# Nanobody substitutions at the surface of holo-[acyl-carrier-protein] synthase

The target was holo-[acyl-carrier-protein] synthase: MVEGVGIDIIEVSRIQKSIEDYGELFKDKVFTREEKAYCSEKPFPYQHYAARFAAKEAFSKATGTGWNDTFSWQEVEVINEASGKPYLRLRGLALKNVGRKRVFLSLSHSGDYVAAVVVIEG

The starting nanobody, numbered sequentially along its chain, was: QVQLVETGGGLVQAGGSLRLSCATSGFIVALNNVGWYRQAPGKERELVASIRLLGGPNYADSVKGRFTISRDNAKNTISLEMNSLKPDDTAVYYCNIGDKGRPNPNNWGQGTQVTVSS

This is the structural model for those sequences.
Amino acid sequence: MVEGVGIDIIEVSRIQKSIEDYGELFKDKVFTREEKAYCSEKPFPYQHYAARFAAKEAFSKATGTGWNDTFSWQEVEVINEASGKPYLRLRGLALKNVGRKRVFLSLSHSGDYVAAVVVIEG
Amino acid sequence: QVQLVETGGGLVQAGGSLRLSCATSGFIVALNNVGWYRQAPGKERELVASIRLLGGPNYADSVKGRFTISRDNAKNTISLEMNSLKPDDTAVYYCNIGDKGRPNPNNWGQGTQVTVSS
Repeated sequence: MVEGVGIDIIEVSRIQKSIEDYGELFKDKVFTREEKAYCSEKPFPYQHYAARFAAKEAFSKATGTGWNDTFSWQEVEVINEASGKPYLRLRGLALKNVGRKRVFLSLSHSGDYVAAVVVIEG
Repeated sequence: QVQLVETGGGLVQAGGSLRLSCATSGFIVALNNVGWYRQAPGKERELVASIRLLGGPNYADSVKGRFTISRDNAKNTISLEMNSLKPDDTAVYYCNIGDKGRPNPNNWGQGTQVTVSS
């Protein structure tokens, strides 16, 4: 049974501007070391950073916790399989919130926009 | 150390307006979720309005259409414009600047009292 759905859409240029203006201060707030390593080796890293930000926000919406989240952005990590397929690796309070439920992630990119959808299934 | 200073509270008649301000040192407002909370006597602290990092404002249903949250990244402040105030809005108002996507439980100021008389 589907127990939660979240979607987020973000402009890549907004992520790019945050990184240009704040550098590691922004990246260290939002992304894990592994996520930074993955994104930074891509020829167009900003869209990959934007996808990770959107995925974390979509997860937050899917849990129904709203804007008073009890977990950090870094507890919700986007990992790519060798095939390139993305999935969420959860830690800490994010993992505890989900429990035994299954979490699915889908990402899409068009022009300056990235969309992320998270589905939580009990 | 991180400090939060709320100002702008006071006594106002129902239907009146107030503007609250929150100044901070030690956090960059532009890099965090920011929010206004309130706590009435005998009640739990509740979220009133927030702006998520790279997101738009969100409001509790009880204040939607009457309150406006904003932030000034250059001055490193957040504000809450409160219009059409009701006696039920009486509370101590607190700002919070989250860390890593969540409210910081160790970072509350003294708050500012808002009292709305009927």

All structures and effects on binding described here were predicted computationally, and none was measured.

## CDR1 and CDR2 against the target's helices

The first candidate combined L31→V in CDR1 with L54→V in CDR2 and scored far below the starting design. L31 had rested on target Y22, L25 and F26, while L54 had contacted target I10, I15, F26 and F53 and made a backbone hydrogen bond to target R14. The candidate could not be placed reliably. Valine is shorter than leucine and may not have reached these hydrophobic surfaces, although the two substitutions' effects could not be separated.

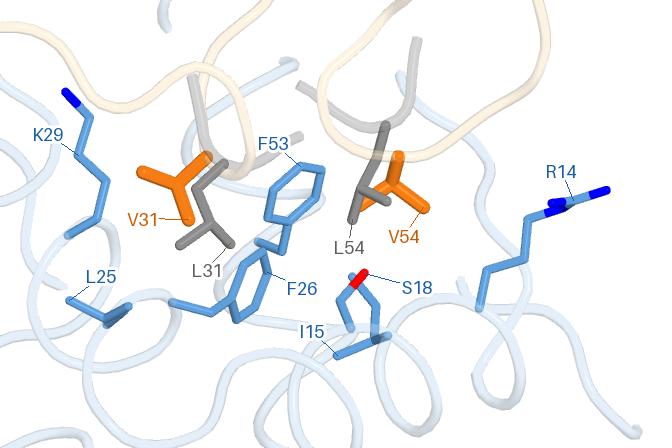
Binder L31→V and L54→V, with old side chains in gray, new ones in orange and target residues, including R14, I15, L25, F26 and F53, in blue. Throughout, dashed lines are the polar contacts of just the one model drawn; a bond that most other predictions lack is treated as absent in the text.

With L53→I in CDR2, the modelled interface was essentially unchanged, and the starting design remained the running best. Leucine had touched target F26, F53 and W73, whereas isoleucine retained only W73. This aromatic patch apparently tolerated a differently branched hydrophobic residue.

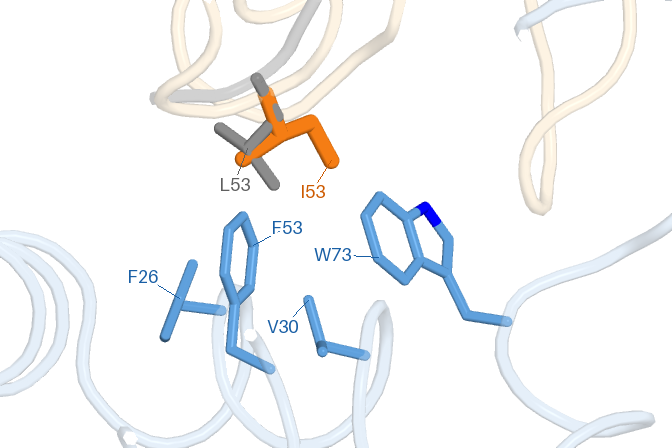
Binder L53→I beside target F26, V30, F53 and W73.

The CDR1 substitution L31→K made the modelled interface deteriorate sharply. Leucine's packing against target Y22, L25 and F26 gave way to an uncertain pose. A charged amine was probably costly to bury there, particularly near the like charge of target K29.

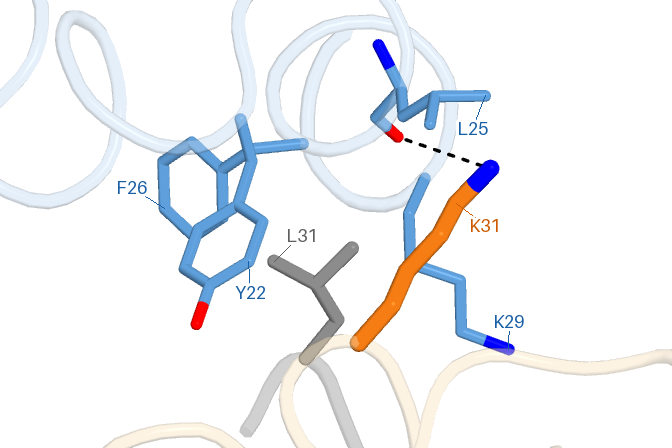
Binder L31→K with target Y22, L25, F26 and K29.

## Charged residues of CDR3

A candidate carrying K100→Q scored level with the running best. Lysine had only grazed target K29, F71, S72 and W73, and glutamine settled against F71 and S72. Elsewhere, binder R52 lost its salt bridge to target D69, and binder L54 and N58 lost contact with target I10 and W67, respectively. The local gain may have been offset by these losses.

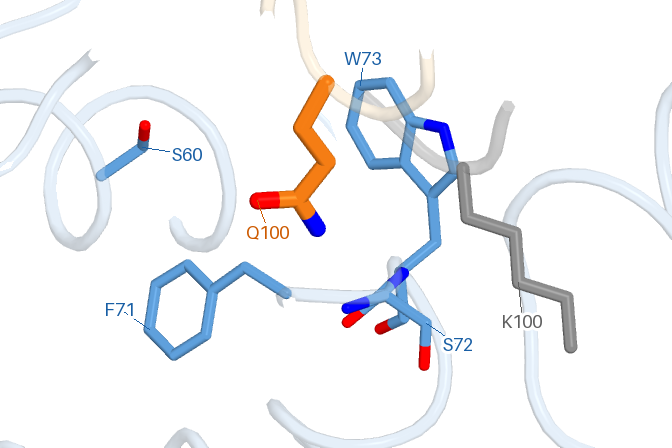
Binder K100→Q near target S60, F71, S72 and W73, with the old binder laid onto the new pose.

The neighbouring substitution D99→M also made no appreciable difference. Aspartate's salt bridge with target K29 became a glancing methionine contact, while binder R102 gained packing on target T70 and binder L54 lost it on target I10. The salt bridge thus seemed dispensable, although aspartate was kept.

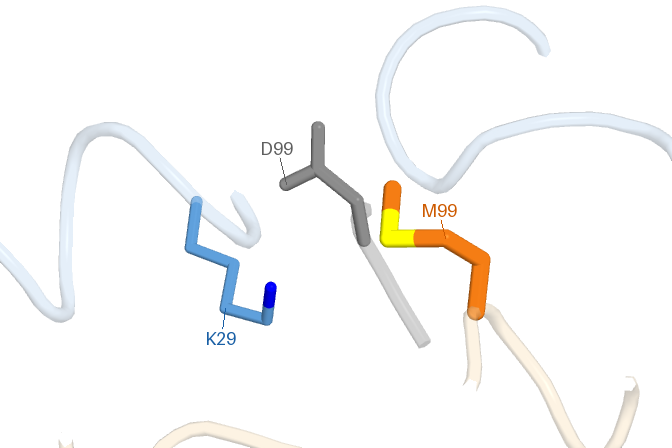
Binder D99→M beside target K29.

## The surface around target Y22 and F26

Pairing I28→D in CDR1 with L53→I gave a candidate that scored below the running best. I28 had lain against target Y22, which aspartate scarcely reached. I53 kept only target F26 of leucine's aromatic partners, and binder L54 lost target I10. Because L53→I alone had been neutral, the likelier cause was the replacement of a hydrophobic contact by a carboxylate at position 28, alone or in combination.

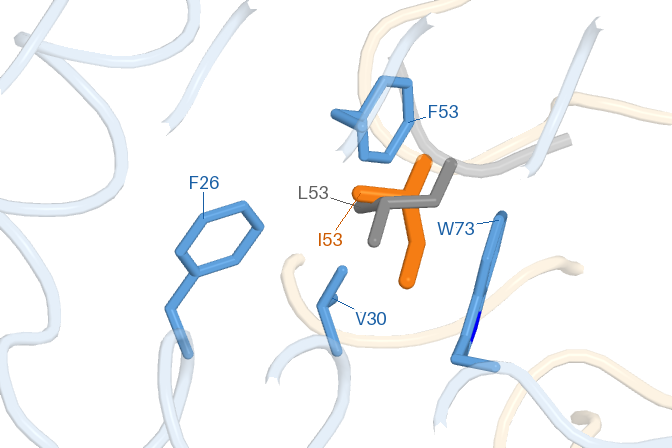
The L53→I substitution of this candidate, with target F26, V30, F53 and W73.

When L31→Q was combined with G101→V in CDR3, the modelled interface deteriorated severely. L31 had covered target Y22, L25 and F26, and G101 had brushed target F71 and W73, but no dependable pose emerged for their replacements. The result fitted a need for leucine's size and hydrophobicity at position 31, although valine might also have restricted the CDR3 backbone.

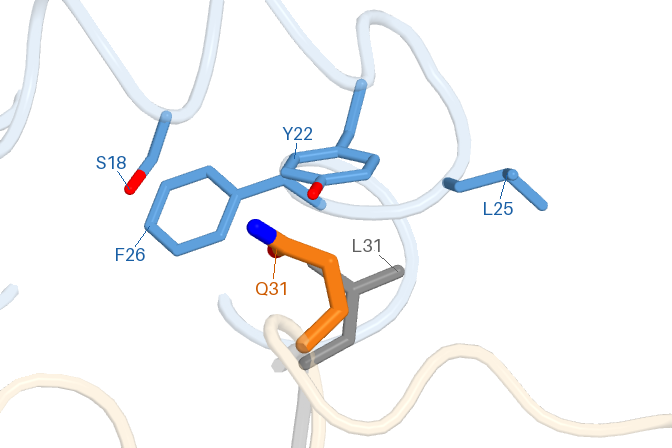
Binder L31→Q near target S18, Y22, L25 and F26.

On its own, L54→I in CDR2 scored below the running best. Isoleucine preserved the packing on target F26 and F53 but lost target I10 and I15, along with the backbone hydrogen bond to target R14. Since the two residues are isomers, shape probably mattered. Branching next to the backbone, shared by the earlier valine, seemed to suit this site poorly.

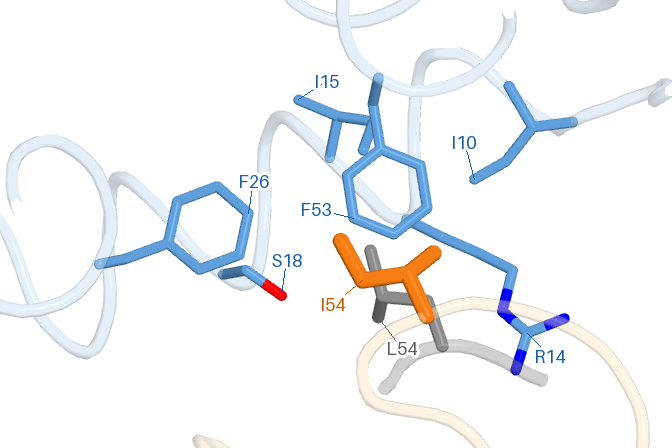
Binder L54→I among target I10, R14, I15, F26 and F53.

## CDR3 and the target loop around D69

The CDR3 substitution P105→T scored above the starting design and gave a new running best. Neither residue made a persistent contact with the target, although binder R102 gained packing on target T70. Removing proline's backbone constraint may have let the loop settle differently, but the contacts alone did not explain the gain.

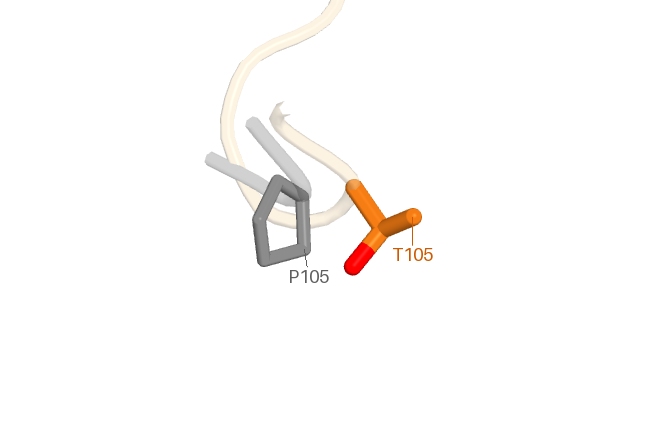
Binder P105→T, with no target residue close enough to be drawn.

On that background, G98→R in CDR3 improved the modelled interface and was carried forward. Glycine had made no lasting contact, whereas arginine formed a salt bridge with target D69, hydrogen-bonded to the backbone of target D69 and F71, and lay against target T70. Its long, positively charged side chain appeared well matched to a loop offering a carboxylate and backbone carbonyls. Binder N33 and R52 also gained packing on target W67, and framework Y37 hydrogen-bonded to it. In exchange, binder N33 left target W73 and binder R102 lost its contacts with target T70.

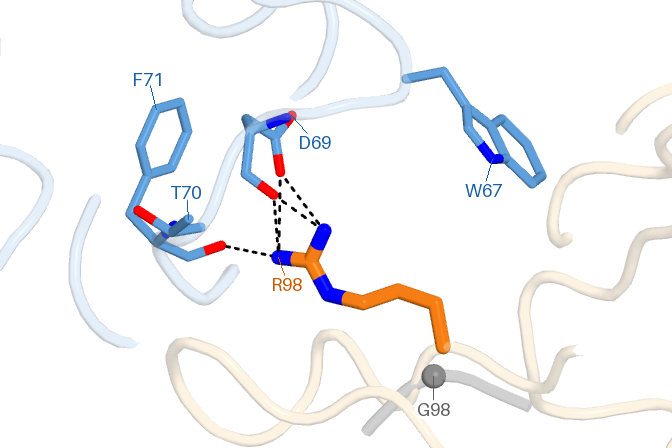
Binder G98→R with target W67, D69, T70 and F71.

Further along CDR3, R102→Y scored about the same as the running best and was not retained. Arginine by then only skimmed target S72, and tyrosine was similarly peripheral to target S72 and E75. Binder G101 and N104 gained hydrogen bonds to the target loop, but binder R98 lost its bond to target F71, binder K100 its salt bridge to target E57, and binder P103 its packing on target E75. These rearrangements may have cancelled out.

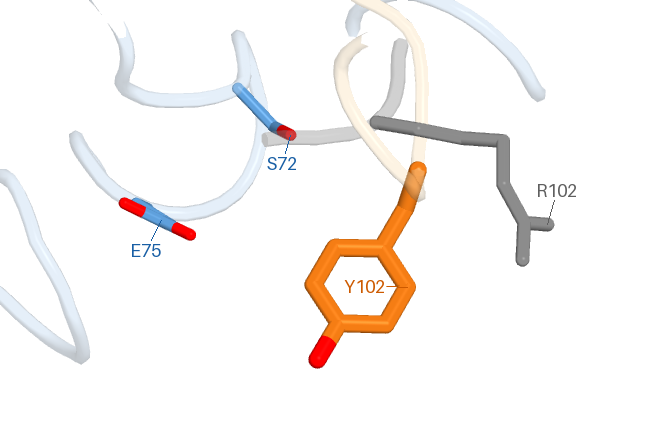
Binder R102→Y near target S72 and E75.

## The target's aromatic residues and their surroundings

The candidate bearing L31→A in CDR1 and R98→H in CDR3 scored far below the running best. Leucine had packed against target Y22, L25, F26 and K29, of which alanine only grazed K29. Histidine, shorter than arginine and mostly uncharged, lost the interactions with target D69, T70 and F71 and made only faint contact with target W67. Both sites had been stripped of contacts, so the decline could not be assigned to either.

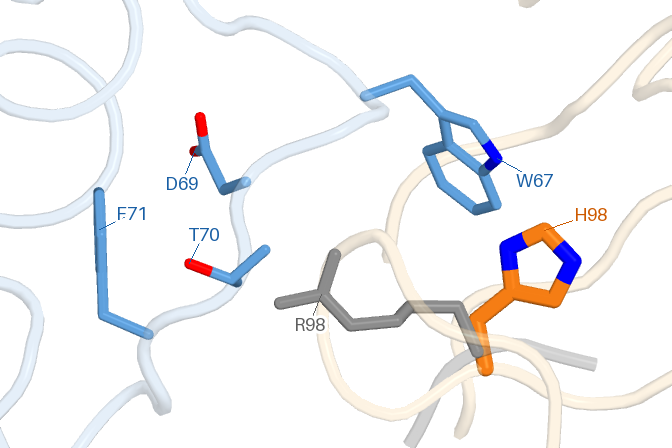
Binder R98→H beside target W67, D69, T70 and F71.

V29→I in CDR1 left the modelled interface much as it was, and valine stayed. Neither side chain engaged the target consistently, which probably explained why the extra carbon mattered little, even though binder R98 lost its packing on target T70.

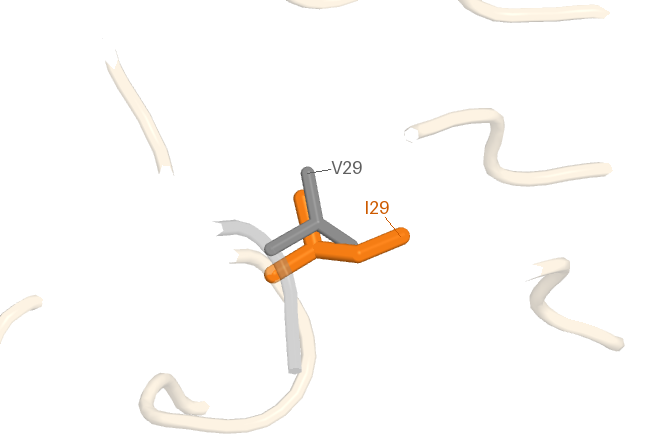
Binder V29→I, with no target residue near enough to be shown.

After L53→D in CDR2, the modelled interface deteriorated drastically. Leucine had been resting on target F26 and W73, and the aspartate candidate had no trustworthy pose. Given the earlier tolerance of isoleucine, this site seemed to accept a change in hydrophobic shape but not a short, charged group among its aromatic rings.

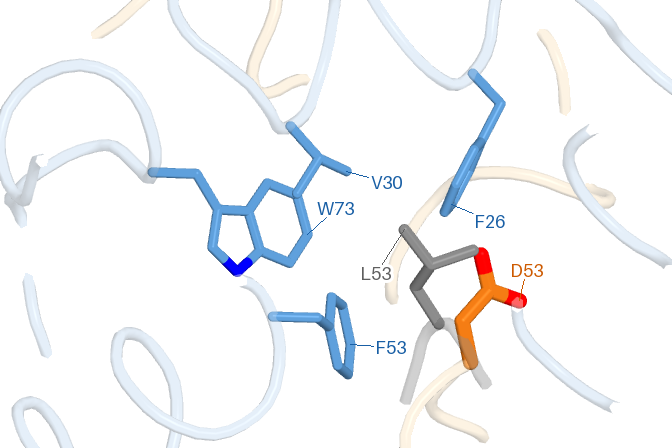
Binder L53→D laid onto the earlier design's pose, with target F26, V30, F53 and W73.

## CDR2 near target E57, together with CDR3

Together, R52→H in CDR2 and G101→P in CDR3 scored far below the running best. Arginine had formed a salt bridge with target E57 and leaned on target W67, whereas histidine hardly reached target E57 and G66. Proline replaced glycine's faint contacts with packing on target T70, F71 and L93, and binder R98 gained target N68. However, binder N33 and Y37 lost target W67, and binder L31 lost target K29. The missing charge, a stiffened CDR3 or both could have outweighed the added packing.

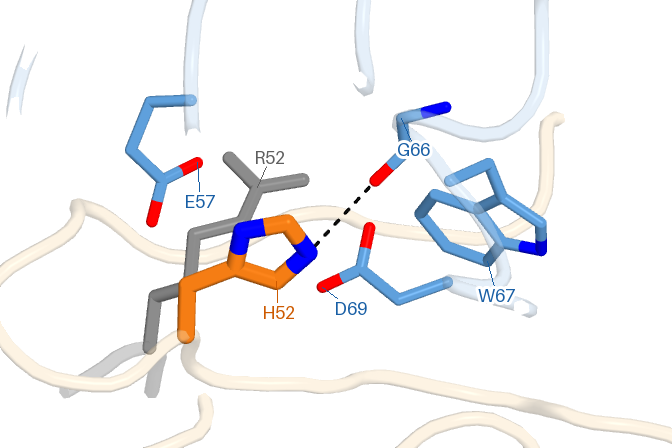
Binder R52→H with target E57, G66, W67 and D69.

R52→K in CDR2, combined with P103→D in CDR3, scored above the running best, and both substitutions were kept. Lysine preserved the salt bridge with target E57 and the packing on target W67, while aspartate gave up proline's contacts with target E75 and L93. Binder N104 exchanged its backbone-to-backbone bond and packing with target T70 for another hydrogen bond to that residue's backbone and packing on target S72. Binder K100 lost its salt bridge to target E57. These contacts did not clearly explain the improvement, and neither substitution was tested alone.

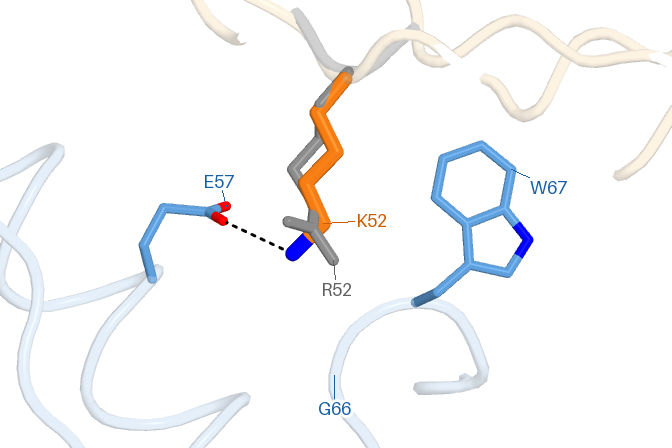
Binder R52→K with target E57, G66 and W67.

## The interface as a whole

The best design overall carried R52→K, G98→R, P103→D and P105→T, scored far above the starting design and had a confidently predicted interface. Its sequence was: QVQLVETGGGLVQAGGSLRLSCATSGFIVALNNVGWYRQAPGKERELVASIKLLGGPNYADSVKGRFTISRDNAKNTISLEMNSLKPDDTAVYYCNIRDKGRDNTNNWGQGTQVTVSS

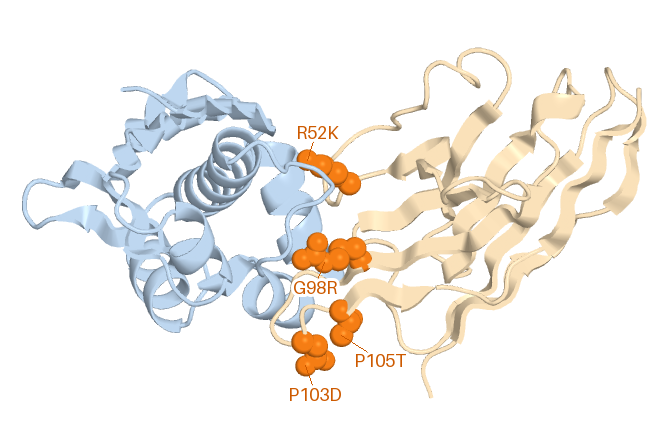
The whole final complex, with the target in pale blue, the binder in pale orange and side chains that differ from the start as orange spheres.

The predictions favored hydrophobic side chains against the target's helices, chiefly binder L31 on target Y22, L25 and F26, binder L53 on target F26, F53 and W73, and binder L54 reaching target I10 and I15. Position 53 tolerated isoleucine, position 54 preferred leucine, and binder I28 probably contributed by covering target Y22.

Beside this patch, they favored long, positively charged side chains: arginine at binder position 98, engaging target D69 and the adjacent backbone, and lysine or arginine at position 52, opposite target E57. Binder N33, Y37, L47 and S50 surrounded target W67. Threonine was preferred to proline at binder position 105, while positions 29, 99, 100 and 102 were indifferent to the substitutions tried.

The predictions argued against placing charge at binder positions 31 and 53, and probably 28, and against branching next to the backbone at position 54. Every candidate that replaced L31 scored far below the running best, as did those with histidine at position 52 or 98, although histidine was only ever tested alongside another substitution.